The binder, an antibody Fv, covered a largely hydrophobic surface on a bacterial winged helix-turn-helix domain-containing protein. This surface ran along the target's first helix and extended to parts of two later helices and their adjoining loops.

Target sequence: MQETIGMTAGLVWNYLNTNGPATTLKLKSALGISNSQLHLALGWLARENKIEITQLKHTCRISLGQ

Starting binder: VH: QVQLQESGPGLVKPSETLSLTCTVSGGSVSSRSYFWGWIRQPPGKGLEWIGSIYYRGLTYYNPSLKSRVTISVDTSKNQFSLKMNSMTAADTAVYYCARIDYISSSYSPFLISLYLRYWGQGTLVTVSS VL: QSALTQPPSVSGAPGQRVAISCTGSSANIGAGDDVHWYQQLPRTAPKLLIYGNSKRPSGVPDRFSGSQSGTSASLVITGLQPEDEADYFCQSSNDYTFHVVFGTGTKVTVL

In silico complex, binder last:
């Protein structure tokens, strides 16, 4: 059974709210989601202004907006 | 087909910790498809969501209770549990466990909505001095 | 955080129509939270009655219907029967927090 974008977005948002900023690798391992599930959710959350994506040299750091 | 059954003590002294267990049959507590929740209802009053647990042990709590609630899962027994510290008379209630399902929101396919599909029968917990 | 507001009670005679409102805000119902409804018969656990604003699970009679508009939702019971005398709760969730919020509850009395 596949998770919806909405479900994955909620998992990411709650993780960041509880644990603070995290890299994409940390989010994948902590939530048990695929790279494609993560990036679809990040795209949605970013469009909704719920997160900020900070590009680092070799990864992205994700944090809640505001 | 899915059945949930609460178990635990019916009487707790003030300041003590409540410990309840929900045994699930007809489904898996480790499924990615569902959350597993605890709800309470003081006698003659309304329903209050306490918290939920999801795949990989991820937990979500009512902010008003968060500081004294812990929900956990035991996959080998197909159970999930509630611990609530510092019980007072105000915590006297019927405690329910439930399976929480989700659907895409009617407002947007990129949002979800949670609802309580199956409920246990409930167990009365009395906090008495 | 904020509870959904329901009237404390409504009543009707057998065969009549009753409606129960569930009033939220622009932050929950008005922001795309669906509304779900539960029936709680005396001395029993709640039972899912309506989900996703208007969907009936198998076994729920079609005289129960739900709707949502703006910041409010409504449960309508047509052809009211004595066994419909119960407490009714609406419920919503926040999409990103996964928090579950119940309404204040409505007692339906069949006259």
């Amino acid at each position: 059974m596949q998770e919806t974008i909405g479900m994955t977005a909620g998992l990411v948002w709650n993780y960041l709210n509880t644990n603070g900023p995290a890299t994409t690798l940390k989010l994948k391992s902590a939530l048990g989601i695929s790279n494609s599930q993560l990036h679809l959710a990040l795209g949605w959350l970013a469009r909704e202004n719920k997160i900020e994506i900070t590009q680092l040299k070799h990864t992205c750091r994700i944090s809640l907006g505001q | 087909q899915v059945q949930l059954q609460e178990s635990g003590p019916g009487l707790v002294k003030p300041s003590e910790t409540l410990s309840l267990t929900c045994t699930v049959s007809g489904g898996s507590v480790s499924s990615r498809s569902y959350f597993w929740g605890w709800i309470r209802q003081p006698p003659g009053k309304g329903l209050e969501w306490i918290g939920s647990i999801y795949y990989r042990g991820l937990t979500y709590y009512n902010p008003s209770l968060k500081s004294r609630v812990t929900i956990s899962v035991d996959t080998s027994k197909n159970q999930f549990s509630l611990k609530m510290n510092s019980m007072t008379a105000a915590d006297t209630a019927v405690y329910y466990c439930a399976r929480i399902d989700y659907i895409s929101s009617s407002y947007s396919p990129f949002l979800i909505s949670l609802y309580l599909r199956y409920w246990g029968q409930g167990t009365l917990v009395t906090v008495s001095s | 955080q904020s509870a959904l507001t329901q009237p404390p009670s409504v009543s009707g005679a057998p065969g009549q129509r009753v409606a129960i409102s569930c009033t939220g805000s622009s932050a929950n119902i008005g922001a795309g939270d669906d509304v779900h409804w539960y029936q709680q018969l005396p001395r029993t656990a709640p039972k899912l009655l309506i989900y996703g604003n208007s969907k009936r699970p198998s076994g729920v009679p079609d005289r129960f219907s739900g709707s949502q508009s703006g910041t409010s939702a409504s449960l309508v019971i047509t052809g009211l029967q004595p066994e419909d005398e119960a407490d009714y709760f609406c419920q919503s969730s926040n999409d990103y927090t996964f928090h579950v919020v119940f309404g204040t509850g409505t007692k339906v009395t069949v006259l």

H: and L: mark the binder's heavy and light chains, each numbered sequentially rather than by an antibody scheme, and unprefixed residues belong to the target. All structures and changes in binding were computed, not measured. Each design was made from, and compared with, the best so far, called the working design. At the start, the heavy-chain loops gathered around Met7 and reached out to Leu31 and Trp44, while CDR-L3 lay along Gly10, Trp13 and Asn14.

H:L58M made predicted binding much weaker. In CDR-H2, H:Leu58 had rested against Leu31, and with methionine the complex could not be modelled reliably. Both side chains are hydrophobic, and the contacts offered no explanation for so large a loss.

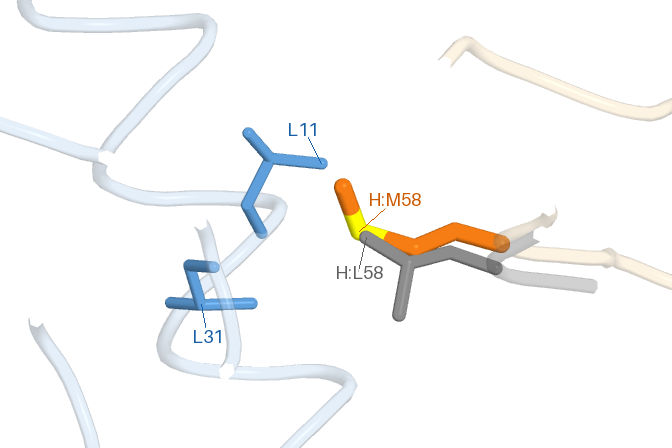
H:L58M beside Leu11 and Leu31, with the old side chain gray, the new one orange and target residues blue. Only one of the repeated predictions is pictured each time, with dashes for its possible hydrogen bonds; the text follows the consensus of the predictions, so the two can differ.

H:Y54F gave a far poorer predicted binder. H:Tyr54, also in CDR-H2, had lain against Met7 and Leu11. Phenylalanine removed only a hydroxyl with no identified hydrogen bond to the target, so it was unclear why the binder's placement became uncertain.

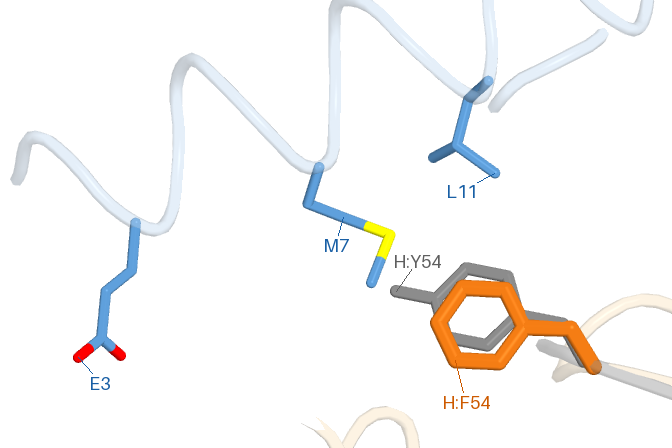
H:Y54F with Glu3, Met7 and Leu11.

With H:S104K, predicted binding was sharply reduced. H:Ser104 in CDR-H3 had made no consistent target contact, and the lysine variant had no dependable pose. A positive charge may have been unwelcome at this edge of the interface.

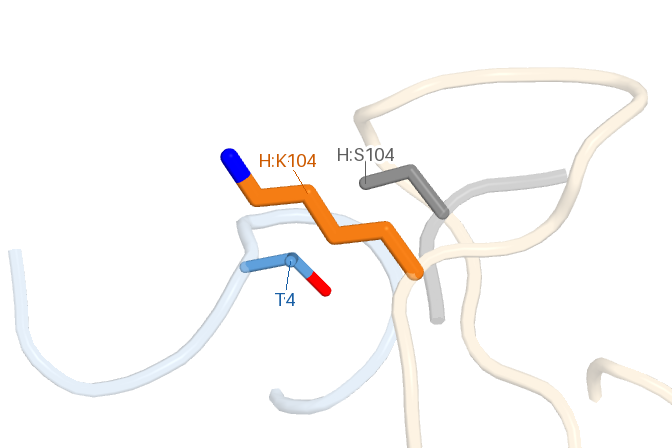
H:S104K near Thr4.

H:R56G greatly weakened predicted binding. From CDR-H2, H:Arg56 had hydrogen-bonded to the Ser29 backbone and leaned on Gly32. No convincing complex emerged with glycine, which may have both removed an anchor and loosened the loop.

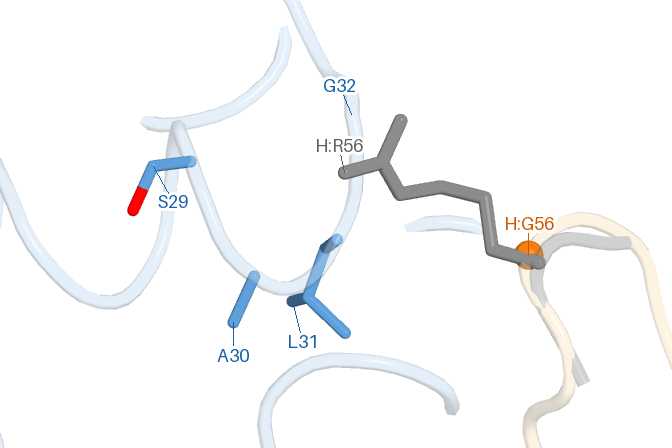
H:R56G beside the stretch from Ser29 to Gly32.

H:R32G reduced predicted binding, though less severely. H:Arg32 in CDR-H1 had hydrogen-bonded to the backbone of Gly32, and without it the pose was uncertain. Arginine's reach and hydrogen-bond donors probably suited this exposed stretch of main chain.

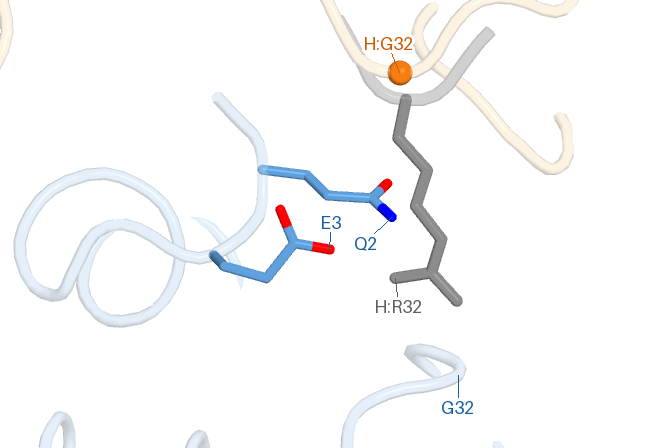
H:R32G with Gln2, Glu3 and Gly32.

H:L58M/H:R117Q/L:D33Y left predicted binding essentially unchanged. H:Met58 met Leu11 instead of Leu31, and L:Tyr96 gained a hydrogen bond to Glu48. The other mutated positions, in CDR-H3 and CDR-L1, made no lasting target contact before or after. Methionine was thus tolerated in this company, but the starting sequence remained the working design.

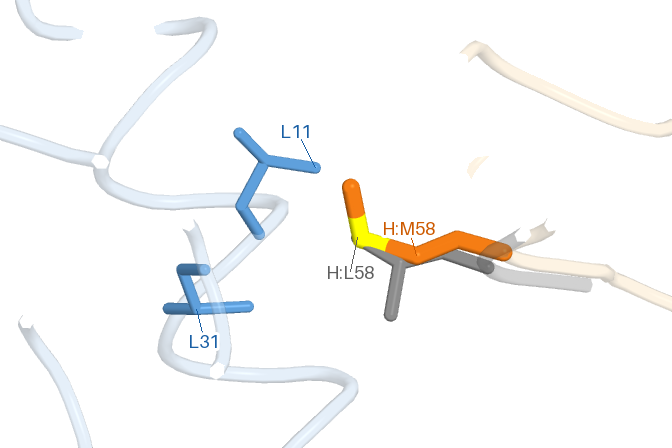
H:L58M, one of this design's mutations, with Leu11 and Leu31.

L:D95S improved predicted binding. This CDR-L3 position only grazed Gly10, whether aspartate or serine, so no new contact accounted for the gain. Removing a charge at the interface margin may have lowered the cost of shedding water, or helped settle the neighbouring L:Tyr96. The mutation entered the working design.

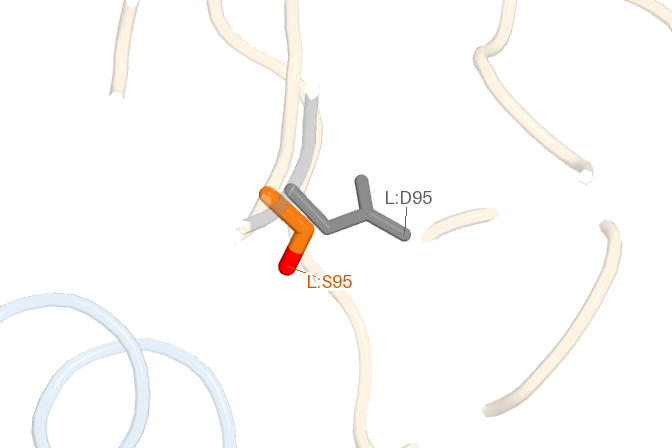
L:D95S, with no target residue close enough to be drawn.

H:L58M, now on the L:Ser95 background, made no real difference to predicted binding. Methionine kept leucine's contact with Leu31 and also reached Leu11. Hydrogen bonds appeared from H:Tyr54 to Glu3 and from H:Arg56 to the Ala30 backbone, while H:Pro109 and H:Phe110 lost contact with Gln2. These changes may have offset one another, and the mutation was not kept.

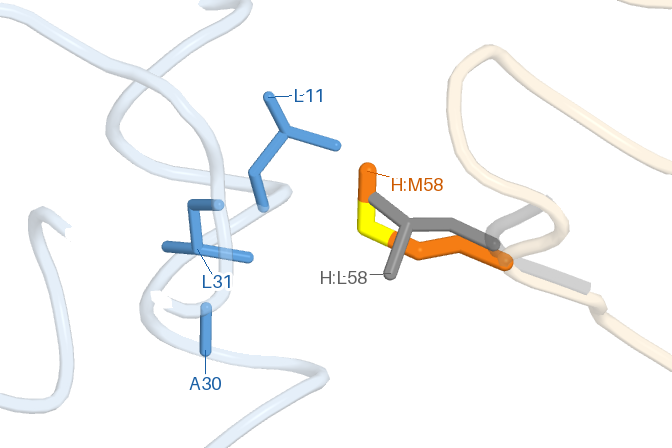
H:L58M with Leu11, Ala30 and Leu31.

Predicted binding was also about the same with H:Y54F. The ring still covered Met7 and Leu11, and H:Tyr55 gained a hydrogen bond to the Leu31 backbone. The hydroxyl appeared dispensable here, unlike in the starting sequence, suggesting that the new background tolerated small changes better. The working design stayed as it was.

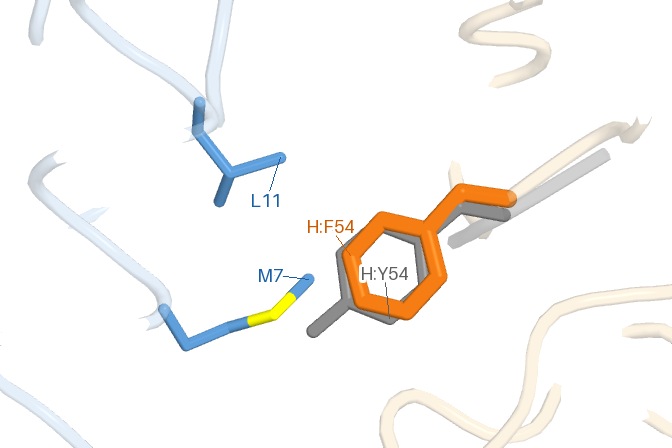
H:Y54F against Met7 and Leu11.

H:L58I produced a much poorer predicted binder. Leucine's contact with Leu31 gave way to an unreliable model. Isoleucine branches next to the backbone and may have fitted badly where leucine and methionine could both be accommodated.

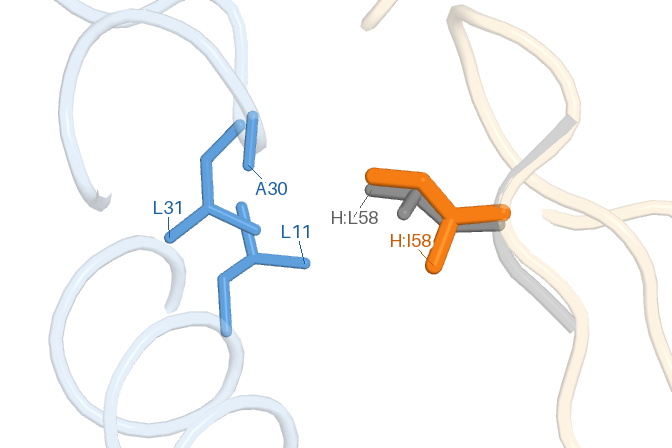
H:L58I with Leu11, Ala30 and Leu31.

Predicted binding was weaker with H:F35L. Leucine at this CDR-H1 position still touched Met7, but H:Tyr54 left Met7 to contact and hydrogen-bond with Leu31, and H:Arg32 met Ile33. The flat phenylalanine ring probably supported the cluster around Met7 better, and the new contacts did not compensate.

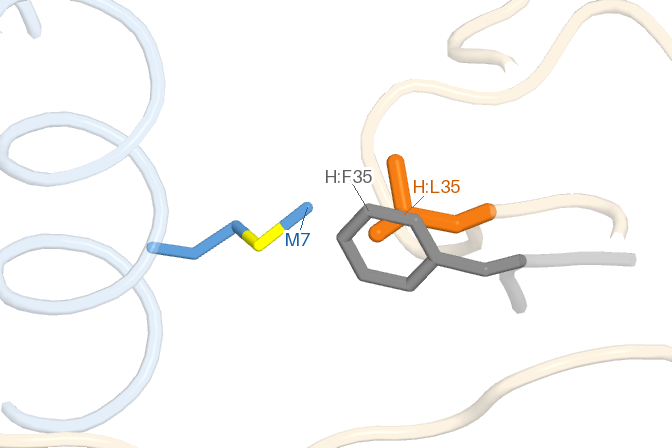
H:F35L beside Met7.

H:I112Y reduced predicted binding considerably. H:Ile112 in CDR-H3 had fitted against Gly6 and Met7, and the tyrosine variant could not be placed with confidence. Glycine lets a partner come very close to a helix, and that approach probably left no room for a large ring.

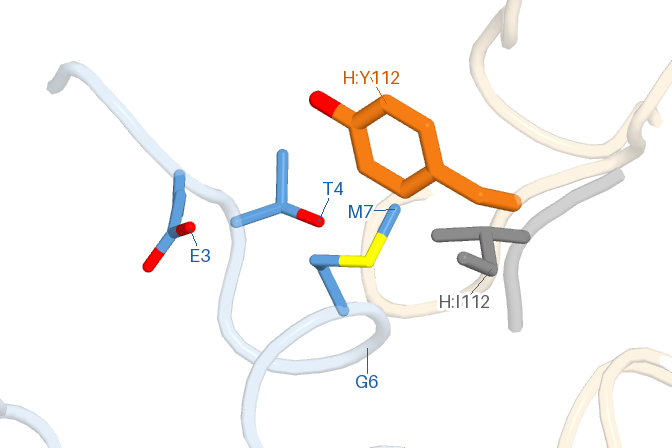
H:I112Y with Glu3, Thr4, Gly6 and Met7.

H:S104L gave a better predicted binder. Serine had only brushed Gln2 and Glu3 in the working design, whereas leucine settled against Thr4. H:Arg32 gained a salt bridge with Glu3, and H:Pro109 and H:Phe110 lost contact with Gln2. Given the earlier lysine result, nonpolar bulk seemed to matter more than length alone. The mutation was carried forward.

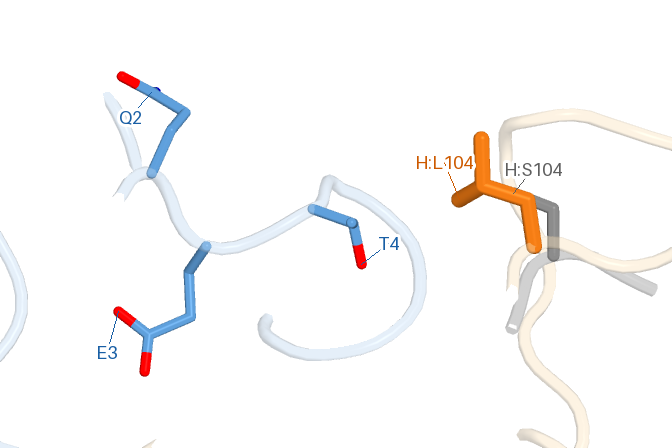
H:S104L with Gln2, Glu3 and Thr4.

Predicted binding was stronger with H:S33D/H:Y54F/H:L58M. In CDR-H1, H:Asp33 lightly touched Met1 and Gln2, where serine had made no consistent contact. H:Phe54 stayed on Met7 and Leu11 but gave up tyrosine's hydrogen bond to Glu3, and H:Met58 exchanged Leu31 for Leu11. H:Tyr55 gained contact with Leu11 and a hydrogen bond to the Leu31 backbone, while H:Arg56 no longer rested on Gly32. Closer packing around Leu11 may have helped, but no single mutation could be credited. All three joined the working design.

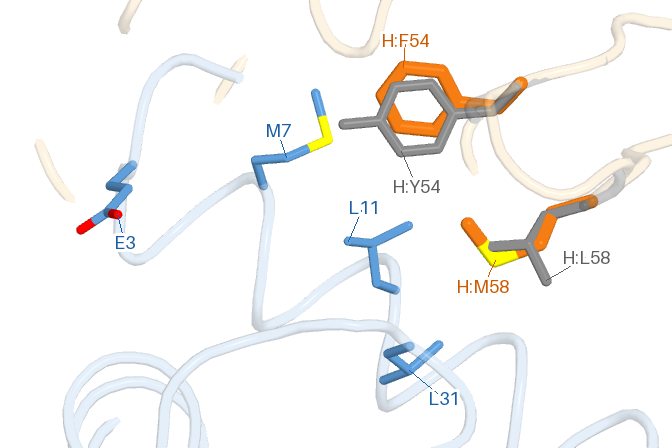
H:Y54F and H:L58M with Glu3, Met7, Leu11 and Leu31.

H:F54M/L:Y96L/L:F98Y made predicted binding far weaker. H:Phe54 had covered Met7 and Leu11, and L:Phe98 had covered those residues and Gly10. L:Tyr96 had lain against Trp13, Leu45 and Lys50, hydrogen-bonding to Trp44 and, through a backbone interaction, to Asn14. No trustworthy pose remained. Losing aromatic rings and bringing a hydroxyl to a hydrophobic patch could each have contributed.

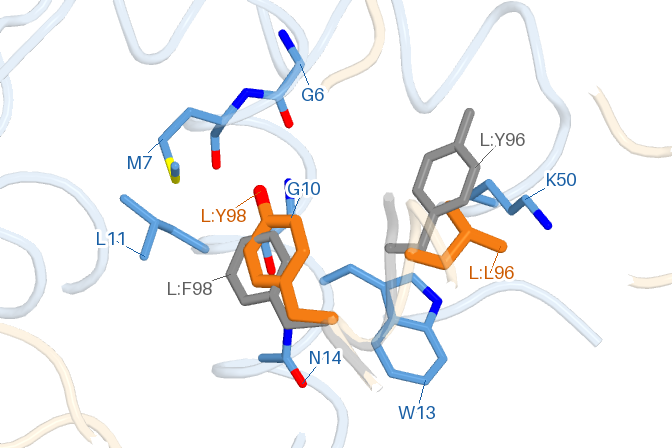
L:Y96L and L:F98Y laid onto the earlier design's pose, with Met7, Gly10, Leu11, Trp13, Asn14 and Lys50 among the target residues drawn.

H:F35I/H:S108D/H:L111V was a much poorer predicted binder, with no well-defined complex. H:Phe35 had contacted Met7, while in CDR-H3, H:Ser108 and H:Leu111 had skimmed Trp44, the latter also Gly6. Losing the ring at H:35 was a plausible cause, given the result with leucine, but the added charge and shorter valine could not be excluded.

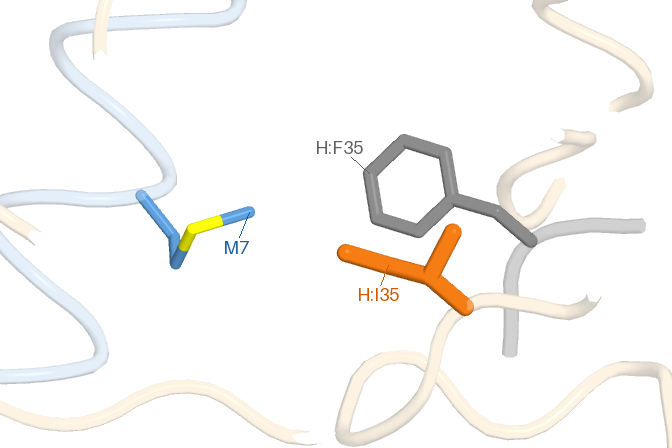
H:F35I beside Met7.

H:D33W/H:M58F/L:F98V greatly reduced predicted binding and left the pose in doubt. Large rings replaced H:Asp33 near Met1 and Gln2 and H:Met58 on Leu11, while a small valine replaced the ring over Met7, Gly10 and Leu11. Crowding, a cavity or both may have been responsible.

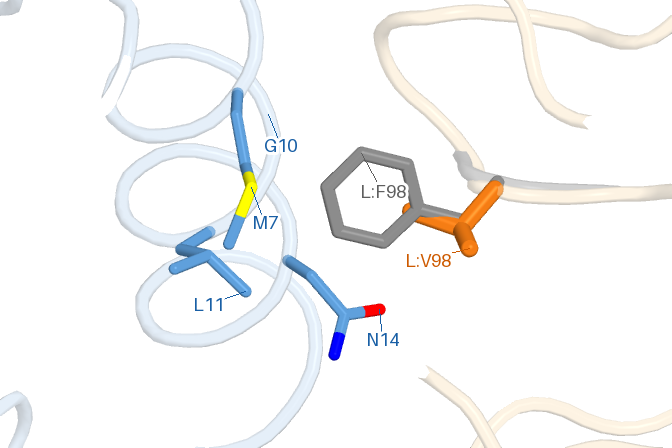
L:F98V with Met7, Gly10, Leu11 and Asn14.

With H:Y60H, predicted binding was much weaker. Histidine at this CDR-H2 position still touched Asn14, as tyrosine had. H:Tyr55 lost its contact with Leu11, and H:Leu111 gained a firmer one with Trp44. The smaller, more polar ring may have supported the loop less well, though these modest shifts did not explain the size of the loss.

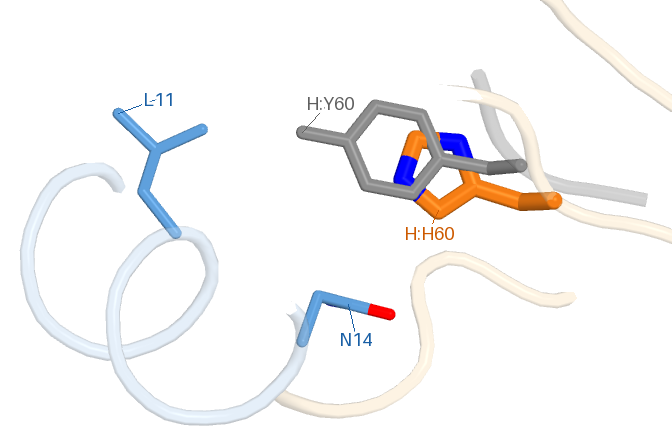
H:Y60H with Leu11 and Asn14.

The best design overall carried H:S33D/H:Y54F/H:L58M/H:S104L/L:D95S. It was a far better predicted binder than the starting antibody, and its interface was modelled with confidence.

Final binder: VH: QVQLQESGPGLVKPSETLSLTCTVSGGSVSSRDYFWGWIRQPPGKGLEWIGSIFYRGMTYYNPSLKSRVTISVDTSKNQFSLKMNSMTAADTAVYYCARIDYILSSYSPFLISLYLRYWGQGTLVTVSS VL: QSALTQPPSVSGAPGQRVAISCTGSSANIGAGDDVHWYQQLPRTAPKLLIYGNSKRPSGVPDRFSGSQSGTSASLVITGLQPEDEADYFCQSSNSYTFHVVFGTGTKVTVL

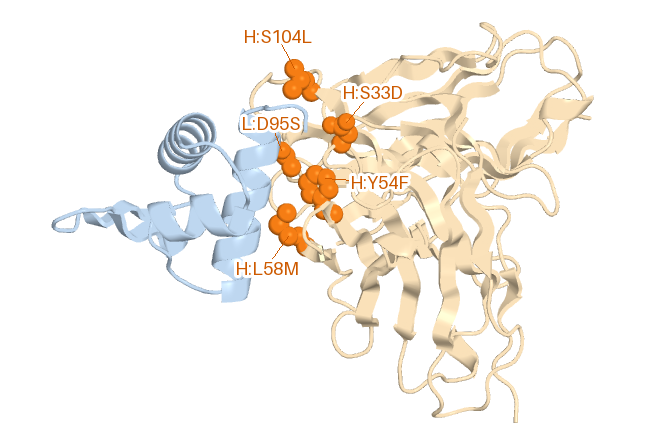
The final complex, with the target pale blue, the binder pale orange and side chains that differ from the start as orange spheres.

The predictions favored a hydrophobic, largely aromatic cover over Met7 and Leu11, supplied by H:Phe35, H:Phe54, H:Tyr55, H:Tyr102 and L:Phe98, with the compact H:Ile112 against Gly6. L:Tyr96 and H:Phe110 engaged the region around Trp44, although neither was tested alone. At the rim, the models preferred tyrosine at H:60 beside Asn14, arginines at H:32 and H:56 to bond with the backbone from Ser29 to Gly32, leucine at H:104 against Thr4, and serine over aspartate at L:95.

The predictions disfavored smaller side chains at H:35 and H:60, glycine in place of either arginine, tyrosine at H:112, lysine at H:104 and isoleucine at H:58. Phenylalanine at H:54 and methionine at H:58 depended on context. Each alone was predicted to harm the starting sequence and to be neutral after L:D95S, and they featured in a predicted gain only together with H:S33D.